Designing a minibinder for the beta sheet of a bacterial ACT domain

How do you get a small helical protein to hold on to an exposed beta sheet? On this target, a bacterial ACT domain-containing protein, aromatic and aliphatic side chains lie right beside charged and hydroxyl-bearing ones. A binder has to cover the greasy surface while offering partners to any polar groups it takes away from water.

Target sequence: MSITQLSVFVENKPGHLADALGTLAAGGVNVLSFTIADTTDYGILRLVVDQVERAEAILSSTGYTVVDHQVVCAVLPNEPGVLAAVARLVSDSGLDIEYIYLGARDSLLLKTEEFERLEILLIENGFRVLGPGDLR

Starting binder, 91 residues: SAEYLSEESLKKKYREILEEAIKKGLSFRELMNKALKWVLREFGNPEELKFALDTLKRFMQDPKVVKILEKYYSKEEMEEPGFSVFLPKRR

Predicted complex (target, then binder):
Amino acid sequence: MSITQLSVFVENKPGHLADALGTLAAGGVNVLSFTIADTTDYGILRLVVDQVERAEAILSSTGYTVVDHQVVCAVLPNEPGVLAAVARLVSDSGLDIEYIYLGARDSLLLKTEEFERLEILLIENGFRVLGPGDLR
Amino acid sequence: SAEYLSEESLKKKYREILEEAIKKGLSFRELMNKALKWVLREFGNPEELKFALDTLKRFMQDPKVVKILEKYYSKEEMEEPGFSVFLPKRR
């Protein structure tokens, strides 16, 4: 079962990213992992949080555009070459991976439309895949 | 997706969203939210996402579209924080 990631549109202006994160903090939501798809004018803040529904409600009620996506979370044992092995496996699979970023506690977050196929591939090759309950 | 990777196709989609928003009496914030949600759901690839957002900016700033927006939305409504990057610059 995949992880819910929030994607938040933020204008790329001074203070706007900090305001979005501050809104979550004020609401008692902890950000477990994030990445930013940033351009000259726009920022897409991608968040994994401890309280998805609360985060979504807080951000939406404050006026942010928020959507949710499913991402696959794989544990990376703390050993040389593990990240390279995952990258090779994914590359050889032919899966269209939209983006990848680091998660909490030595994990990797991967976005693909075929997330179930990616989960199976990773499990078959000995990687632990985390579900929502594993991130608390 | 590949279906929406041309400026013409994207602008057609944004016009459909605008027309539906007007028909349903949605606020400017609701219009922008609908357009941005569609973009965020449709495009994950960074280059496609940037192209879609840049095209939305060009659509919103087209003089013909600006006239439509000004007919249905107040200047105060359109100047609310969060969407100024998509509006014609006054300076």

The binder meets the target with helix 2, helix 3 and a loop near its C-terminus. Each round mutates the template, meaning the best design so far, and is judged against it. All structures and outcomes here come from a computational model, and none has been measured. Mutations are always in the binder, and target residues are identified as such.

1. L40H, in helix 2, makes predicted binding much weaker. The leucine rests against the target's I44 and V67, and its backbone hydrogen bonds to target H69. With histidine, the binder cannot be placed reliably, so there are no new contacts to interpret. A polar ring is probably a poor match for these aliphatic neighbours. The starting design remains the template.

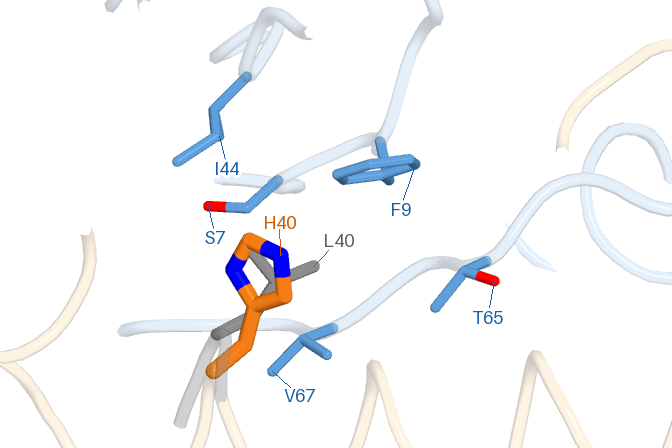
L40H near target S7, F9, I44, T65 and V67, with the old side chain in gray, the new one in orange and target residues in blue. Throughout, dashed lines are the polar contacts of just the one model drawn; the discussion ignores those that don't recur across predictions.

2. G44N/D54M is predicted to bind worse. In the loop after helix 2, glycine only grazes the target, whereas asparagine hydrogen bonds to its H69 and leans on its E98. In helix 3, however, methionine gives up the aspartate's hydrogen bond to target Y42, and binder L53, V85 and F86 also lose interactions with that tyrosine. These losses may outweigh the gain in the loop. Neither mutation is kept.

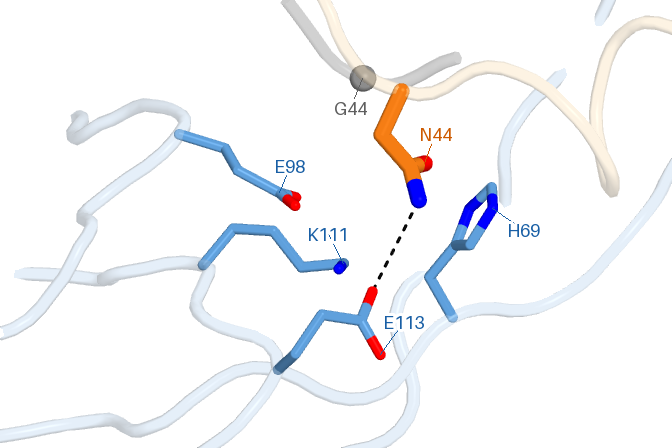
G44N with target H69, E98, K111 and E113.

3. L53I/F86A is expected to be a much weaker binder. Isoleucine in helix 3 still touches the target's F9 and Y42, but the backbone hydrogen bond to that tyrosine disappears. In the C-terminal loop, alanine cannot reach the aromatic rings that F86 covered. Binder D54, S84 and V85 lose contacts too. Removing the phenyl ring plausibly loosens this whole region, though the two mutations cannot be separated. Both are dropped.

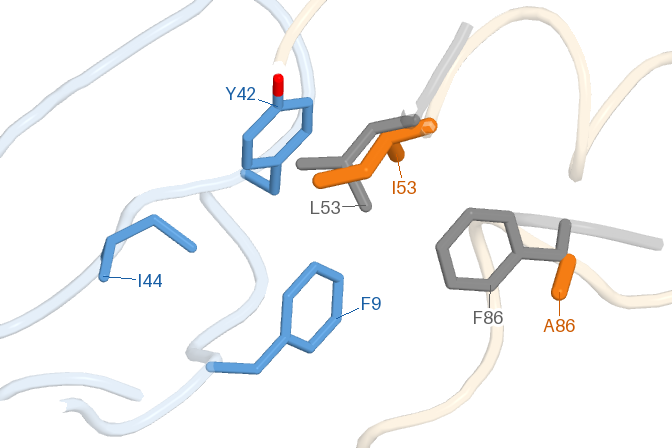
L53I and F86A with target F9, Y42 and I44.

4. N33H/E47A outperforms the template in silico. Histidine in helix 2 preserves the asparagine's hydrogen bond to target T65 and also lays its ring against that residue. Position 47, in helix 3, has no lasting contact with the target before or after. Extra packing around an existing hydrogen bond is the visible explanation, but alanine could also help by favoring the helix. Both mutations enter the template.

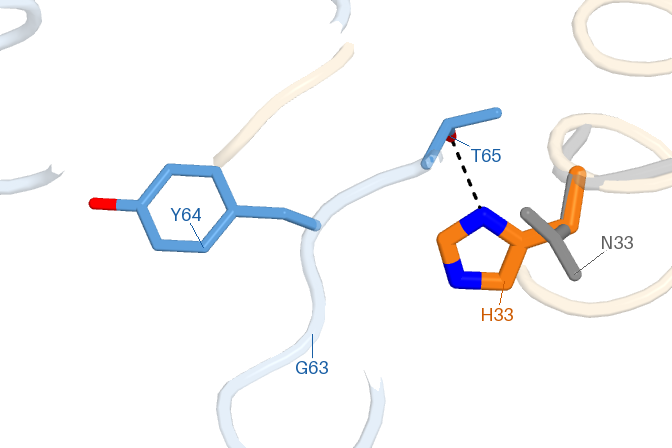
N33H beside target G63, Y64 and T65.

5. With N45H, predicted binding is stronger. The asparagine, in the loop between helices 2 and 3, merely brushes target E98. Histidine sits against the target's D96 and E98 and hydrogen bonds to the aspartate. As the only mutation, it earns the credit, probably because imidazole offers this acidic patch both a donor and a broad surface. H45 is carried forward.

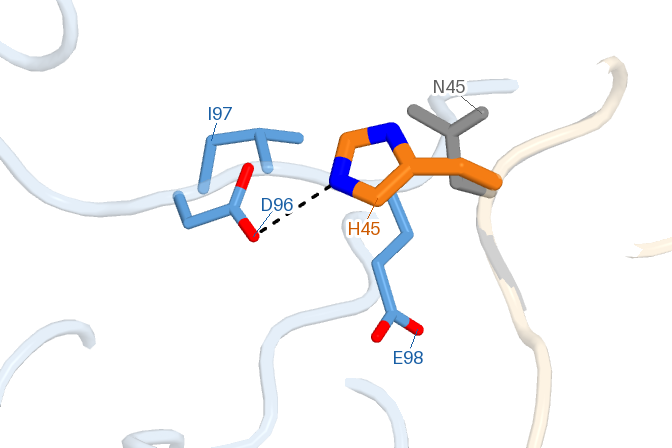
N45H beside target D96, I97 and E98.

6. R29L/K37E, both in helix 2, underperforms in silico. Leucine cannot reproduce the arginine's hydrogen bond to the backbone of target G63, while glutamate touches target V67 as the lysine did. Binder H33 gains contact with target G63 but loses its hydrogen bond to target T65. A new salt bridge from binder R41 to target D68 apparently does not make up for the changes. The template stays as it is.

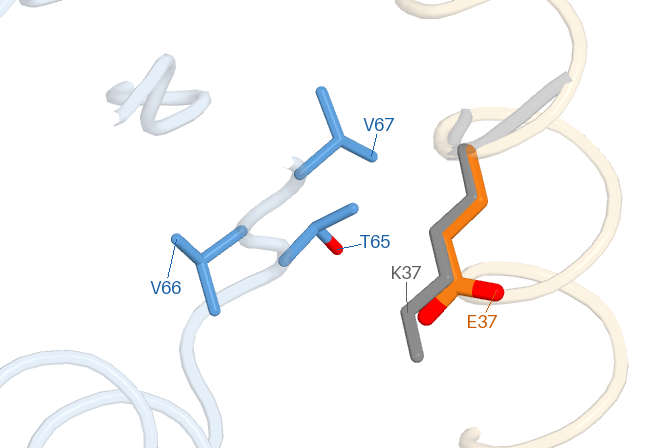
K37E with target T65, V66 and V67.

7. H33F/S84A is expected to be a weaker binder. Both mutations remove polar groups. Phenylalanine lies against target G63 instead of the target's Y64 and T65, without the histidine's hydrogen bond. Alanine in the C-terminal loop keeps the backbone bond to target E11 but loses the serine's side-chain bonds to target E11 and K13. Binder R29 also lets go of target G63. Lost hydrogen bonding at either site could explain the result, and the pair is discarded.

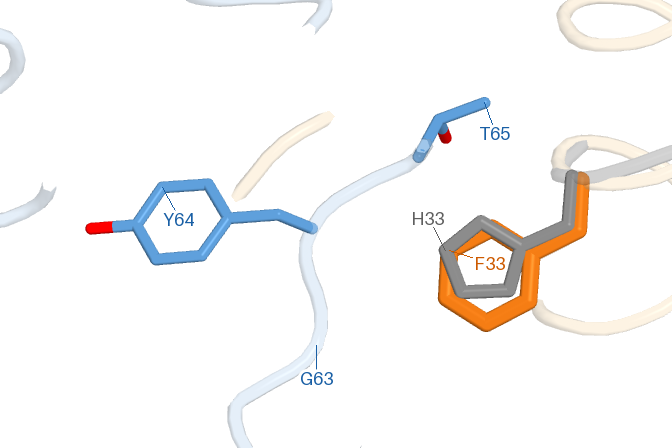
H33F with target G63, Y64 and T65.

8. L36A/L49F is predicted to bind far worse. In helix 2, alanine retains contact with target T65 but no longer reaches target F9. In helix 3, phenylalanine keeps the leucine's contact with target I44 and extends to target T39. Binder L53 and F83 now touch target F9, yet this does not rescue the design. A gap at 36, excess bulk at 49 or both may be responsible. The template is unchanged.

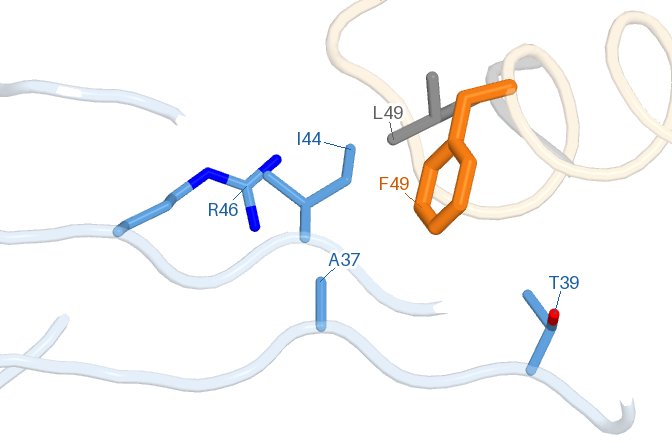
L49F among target A37, T39, I44 and R46.

9. Predicted binding is weaker for L36H/P46N. Histidine covers the target's F9 and T65, as leucine did, and also reaches its Y42. Asparagine in helix 3 hydrogen bonds to the target's R46, where proline only skimmed target E98. Meanwhile, binder L53 and D54 lose their hold on target Y42. One reading is that the new ring disturbs how helix 3 meets the tyrosine. Neither mutation is retained.

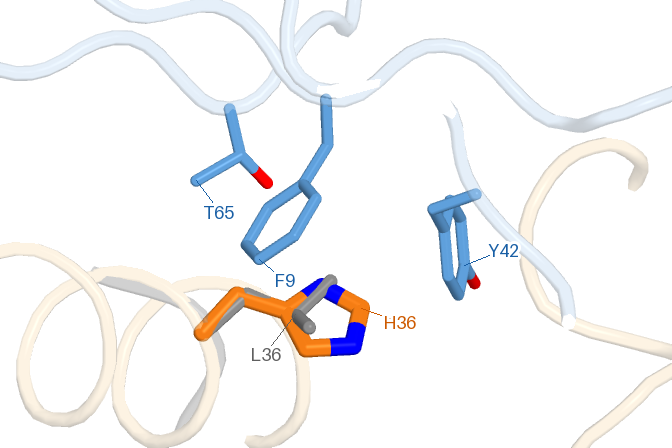
L36H with target F9, Y42 and T65.

10. K37N/V85L underperforms by a wide margin in silico. Asparagine preserves the contact with target V67. In the C-terminal loop, leucine adds target K13 to the valine's contacts with target E11, D41 and Y42, but loses the backbone hydrogen bond to the glutamate. The bonds from binder L53 and D54 to target Y42 go as well. Added packing seems a poor trade for these hydrogen bonds, and the template stands.

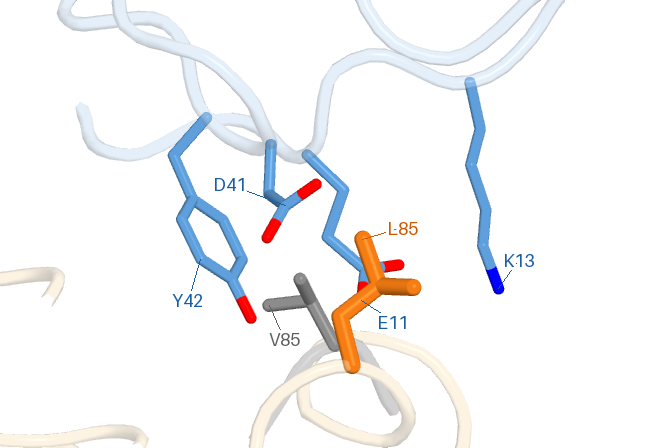
V85L with target E11, K13, D41 and Y42.

11. G82N leaves predicted binding about the same. This loop glycine has only glancing contact with the target's F9 and E11, and asparagine adds equally faint contact with its G63 and Y64. Elsewhere, binder L53 picks up target F9 while binder R29 loses its bond to target G63. The side chain at 82 looks peripheral, and the template keeps glycine.

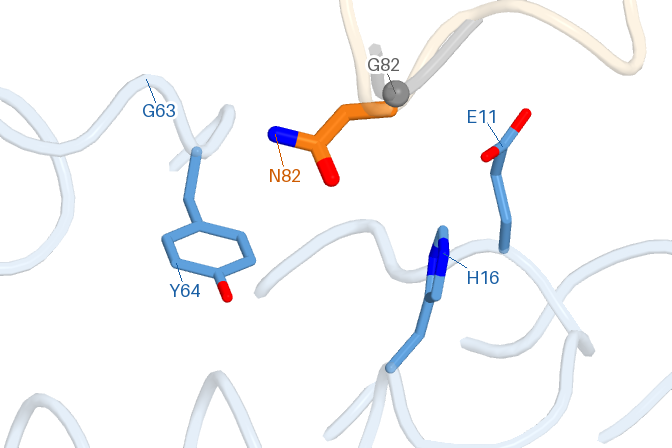
G82N near target E11, H16, G63 and Y64.

12. R29L/H45E is expected to be a far weaker binder. Leucine again forfeits the bond to the backbone of target G63. Glutamate still touches target E98, but replaces the histidine's hydrogen bond to target D96 with a negative charge close to that carboxylate. Repulsion is a likely reason the drop exceeds that of round 6, which also includes R29L, although H45E is not tested alone. Both mutations are rejected.

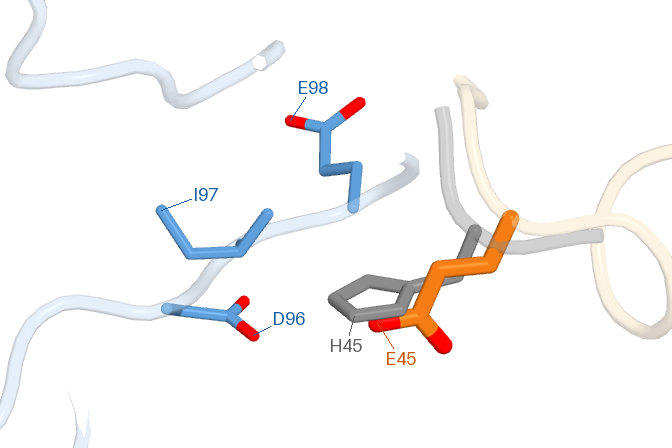
H45E beside target D96, I97 and E98.

13. D54E/V85P performs on a par with the template in silico. Glutamate maintains the hydrogen bond to target Y42, though it comes near the like-charged target D41. Proline keeps the valine's packing but has no amide hydrogen, and the backbone bond to target E11 is lost. The backbone of binder G82 now bonds to that residue, which may compensate in a way not seen in round 10. With no clear gain, D54 and V85 stay.

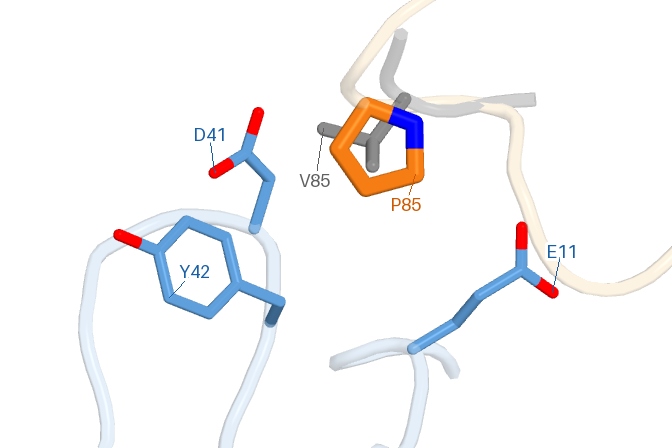
V85P with target E11, D41 and Y42.

14. F83L/V85F, both in the C-terminal loop, is predicted to bind worse. Position 83 hardly meets the target with either side chain. Phenylalanine at 85 keeps the backbone bond to target E11 but no longer packs against it. Helix 3 loses its hydrogen bonds to target Y42, along with the salt bridge from binder K57 to target D41. The larger ring may be crowding that helix. The pair is set aside.

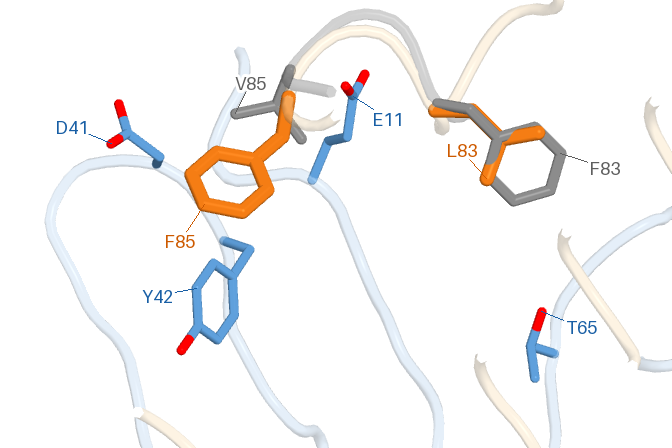
V85F and F83L with target E11, D41, Y42 and T65.

15. L53F/F86Y weakens predicted binding. Phenylalanine at 53 spreads across the target's F9, Y42 and I44, but without the leucine's backbone bond to the tyrosine. The new Y86 holds on to target F9 only. Binder D54 and V85 also disengage from target Y42, and binder K50 from target T39. Extra bulk here seems to displace neighbouring contacts, so the template is unchanged.

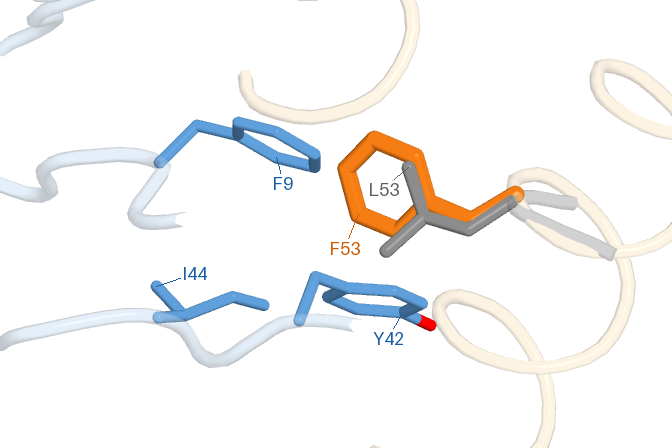
L53F with target F9, Y42 and I44.

16. For L36Q/F83R, predicted binding is much weaker. Glutamine keeps the leucine's contacts with target F9 and T65 and adds a hydrogen bond to the threonine. Arginine lies along target T62, G63 and Y64, whereas F83 made little contact. Binder S84 loses its backbone bond to target E11 and engages target F9, while binder R29 and D54 lose hydrogen bonds. A shifted loop or the cost of burying an amide at 36 could be to blame. Neither mutation survives.

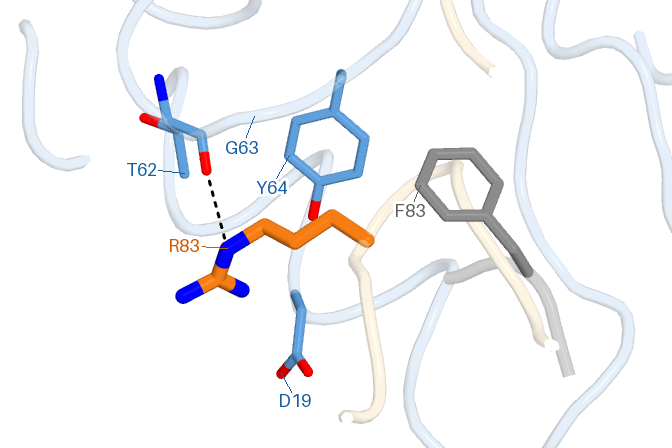
F83R with target D19, T62, G63 and Y64, with the old binder superimposed on the new pose.

17. L49E/L53V, both in helix 3, is predicted to bind better. Glutamate still lies against target I44, and its carboxylate adds a salt bridge to target R46. The smaller valine stays in contact with target Y42, though without the backbone hydrogen bond. Binder P46 settles against target Y99, while binder V85 and F86 come off target Y42. The salt bridge is an appealing explanation, but valine may contribute. Both mutations join the template.

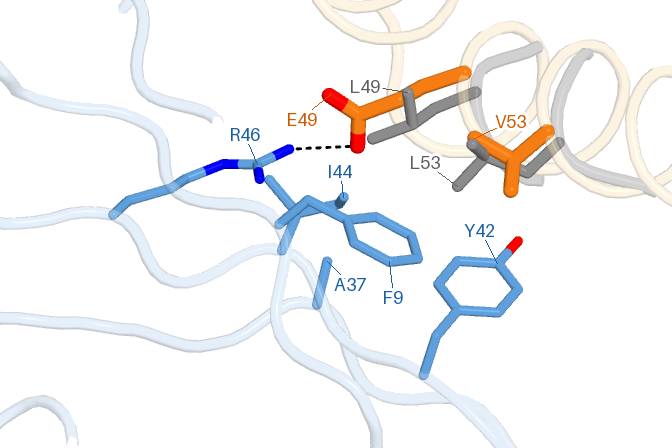
L53V and L49E with target F9, A37, Y42, I44 and R46.

18. L40A/F83A underperforms heavily in silico. Alanine at 40 keeps the backbone bond to target H69 and touches target F9 and V67, but loses target I44. Position 83 remains marginal. Binder R41 leaves target V67, and binder V53 and D54 leave target Y42. Together with round 1, this suggests that position 40 needs a sizeable nonpolar side chain, although F83A may share the blame. Both are dropped.

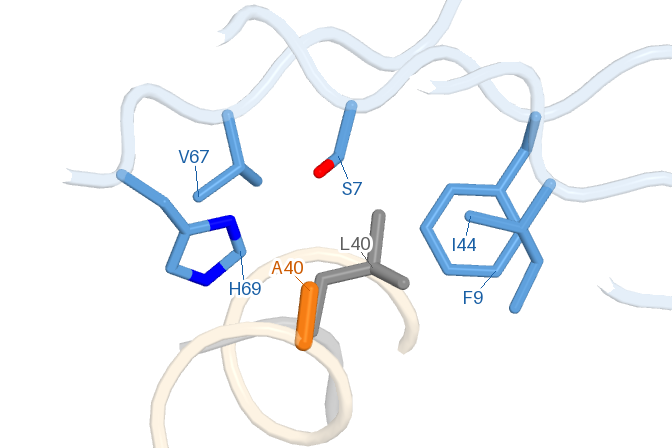
L40A with target S7, F9, I44, V67 and H69.

19. E49R is expected to make a much weaker binder. Arginine still rests on target I44, but puts a positive charge beside target R46 where there was a salt bridge. Binder P46 loses target Y99, and binder D54 its bond to target Y42. This single mutation strongly suggests that charge matters at 49, and the glutamate stays.

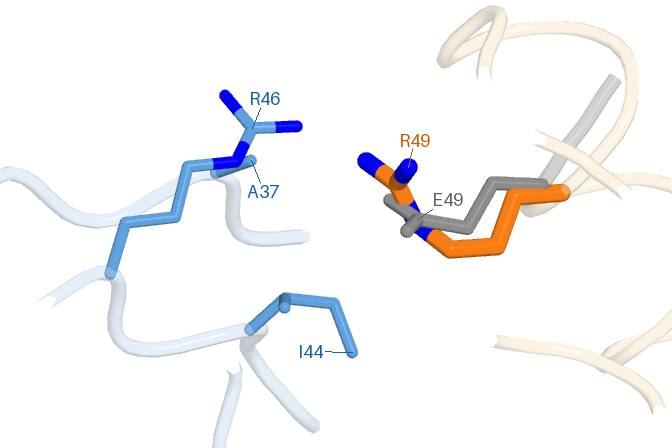
E49R with target A37, I44 and R46.

The best design overall is the template from round 17, which carries N33H/N45H/E47A/L49E/L53V. It is predicted to bind much better than the starting design, and its interface is modelled with confidence.

Final binder sequence: SAEYLSEESLKKKYREILEEAIKKGLSFRELMHKALKWVLREFGHPAEEKFAVDTLKRFMQDPKVVKILEKYYSKEEMEEPGFSVFLPKRR

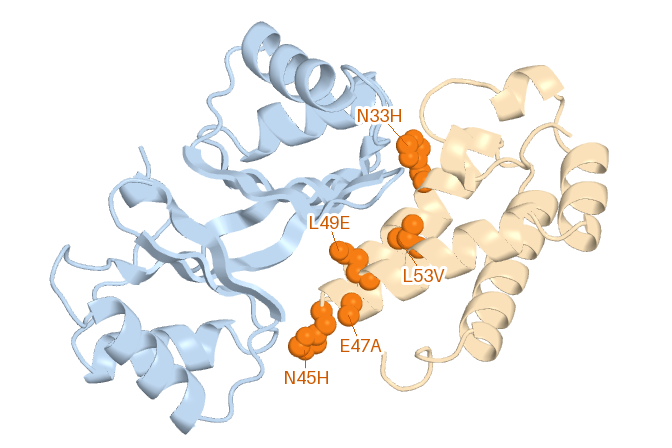
The whole final complex, with the target in pale blue, the binder in pale orange and side chains that differ from the start as orange spheres.

For this target, the predictions favor a nonpolar centre of closely fitted side chains: leucine at 36 over the target's F9 and T65, leucine at 40 over its I44 and V67, a compact aliphatic residue at 53 against its Y42, and phenylalanine at 86 against its F9.

Around that centre, they favor matched polar groups. Histidines at 33 and 45 combine packing with hydrogen bonds to target T65 and D96, respectively. Glutamate at 49 pairs with target R46, an acid at 54 bonds to target Y42, and lysine at 57 pairs with target D41. The C-terminal loop does best with serine at 84, a compact residue at 85 and its backbone bonded to target E11.

The predictions argue against a positive charge at 49 or histidine at 40. With less certainty, since the evidence comes from paired mutations, they also disfavor an acid at 45, alanine at 36, 40 or 86, polar residues at 36, and extra bulk at 53 or 85. Check the neighbours of any mutation as well, because many designs with weaker predicted binding gain a local contact while losing hydrogen bonds to target Y42.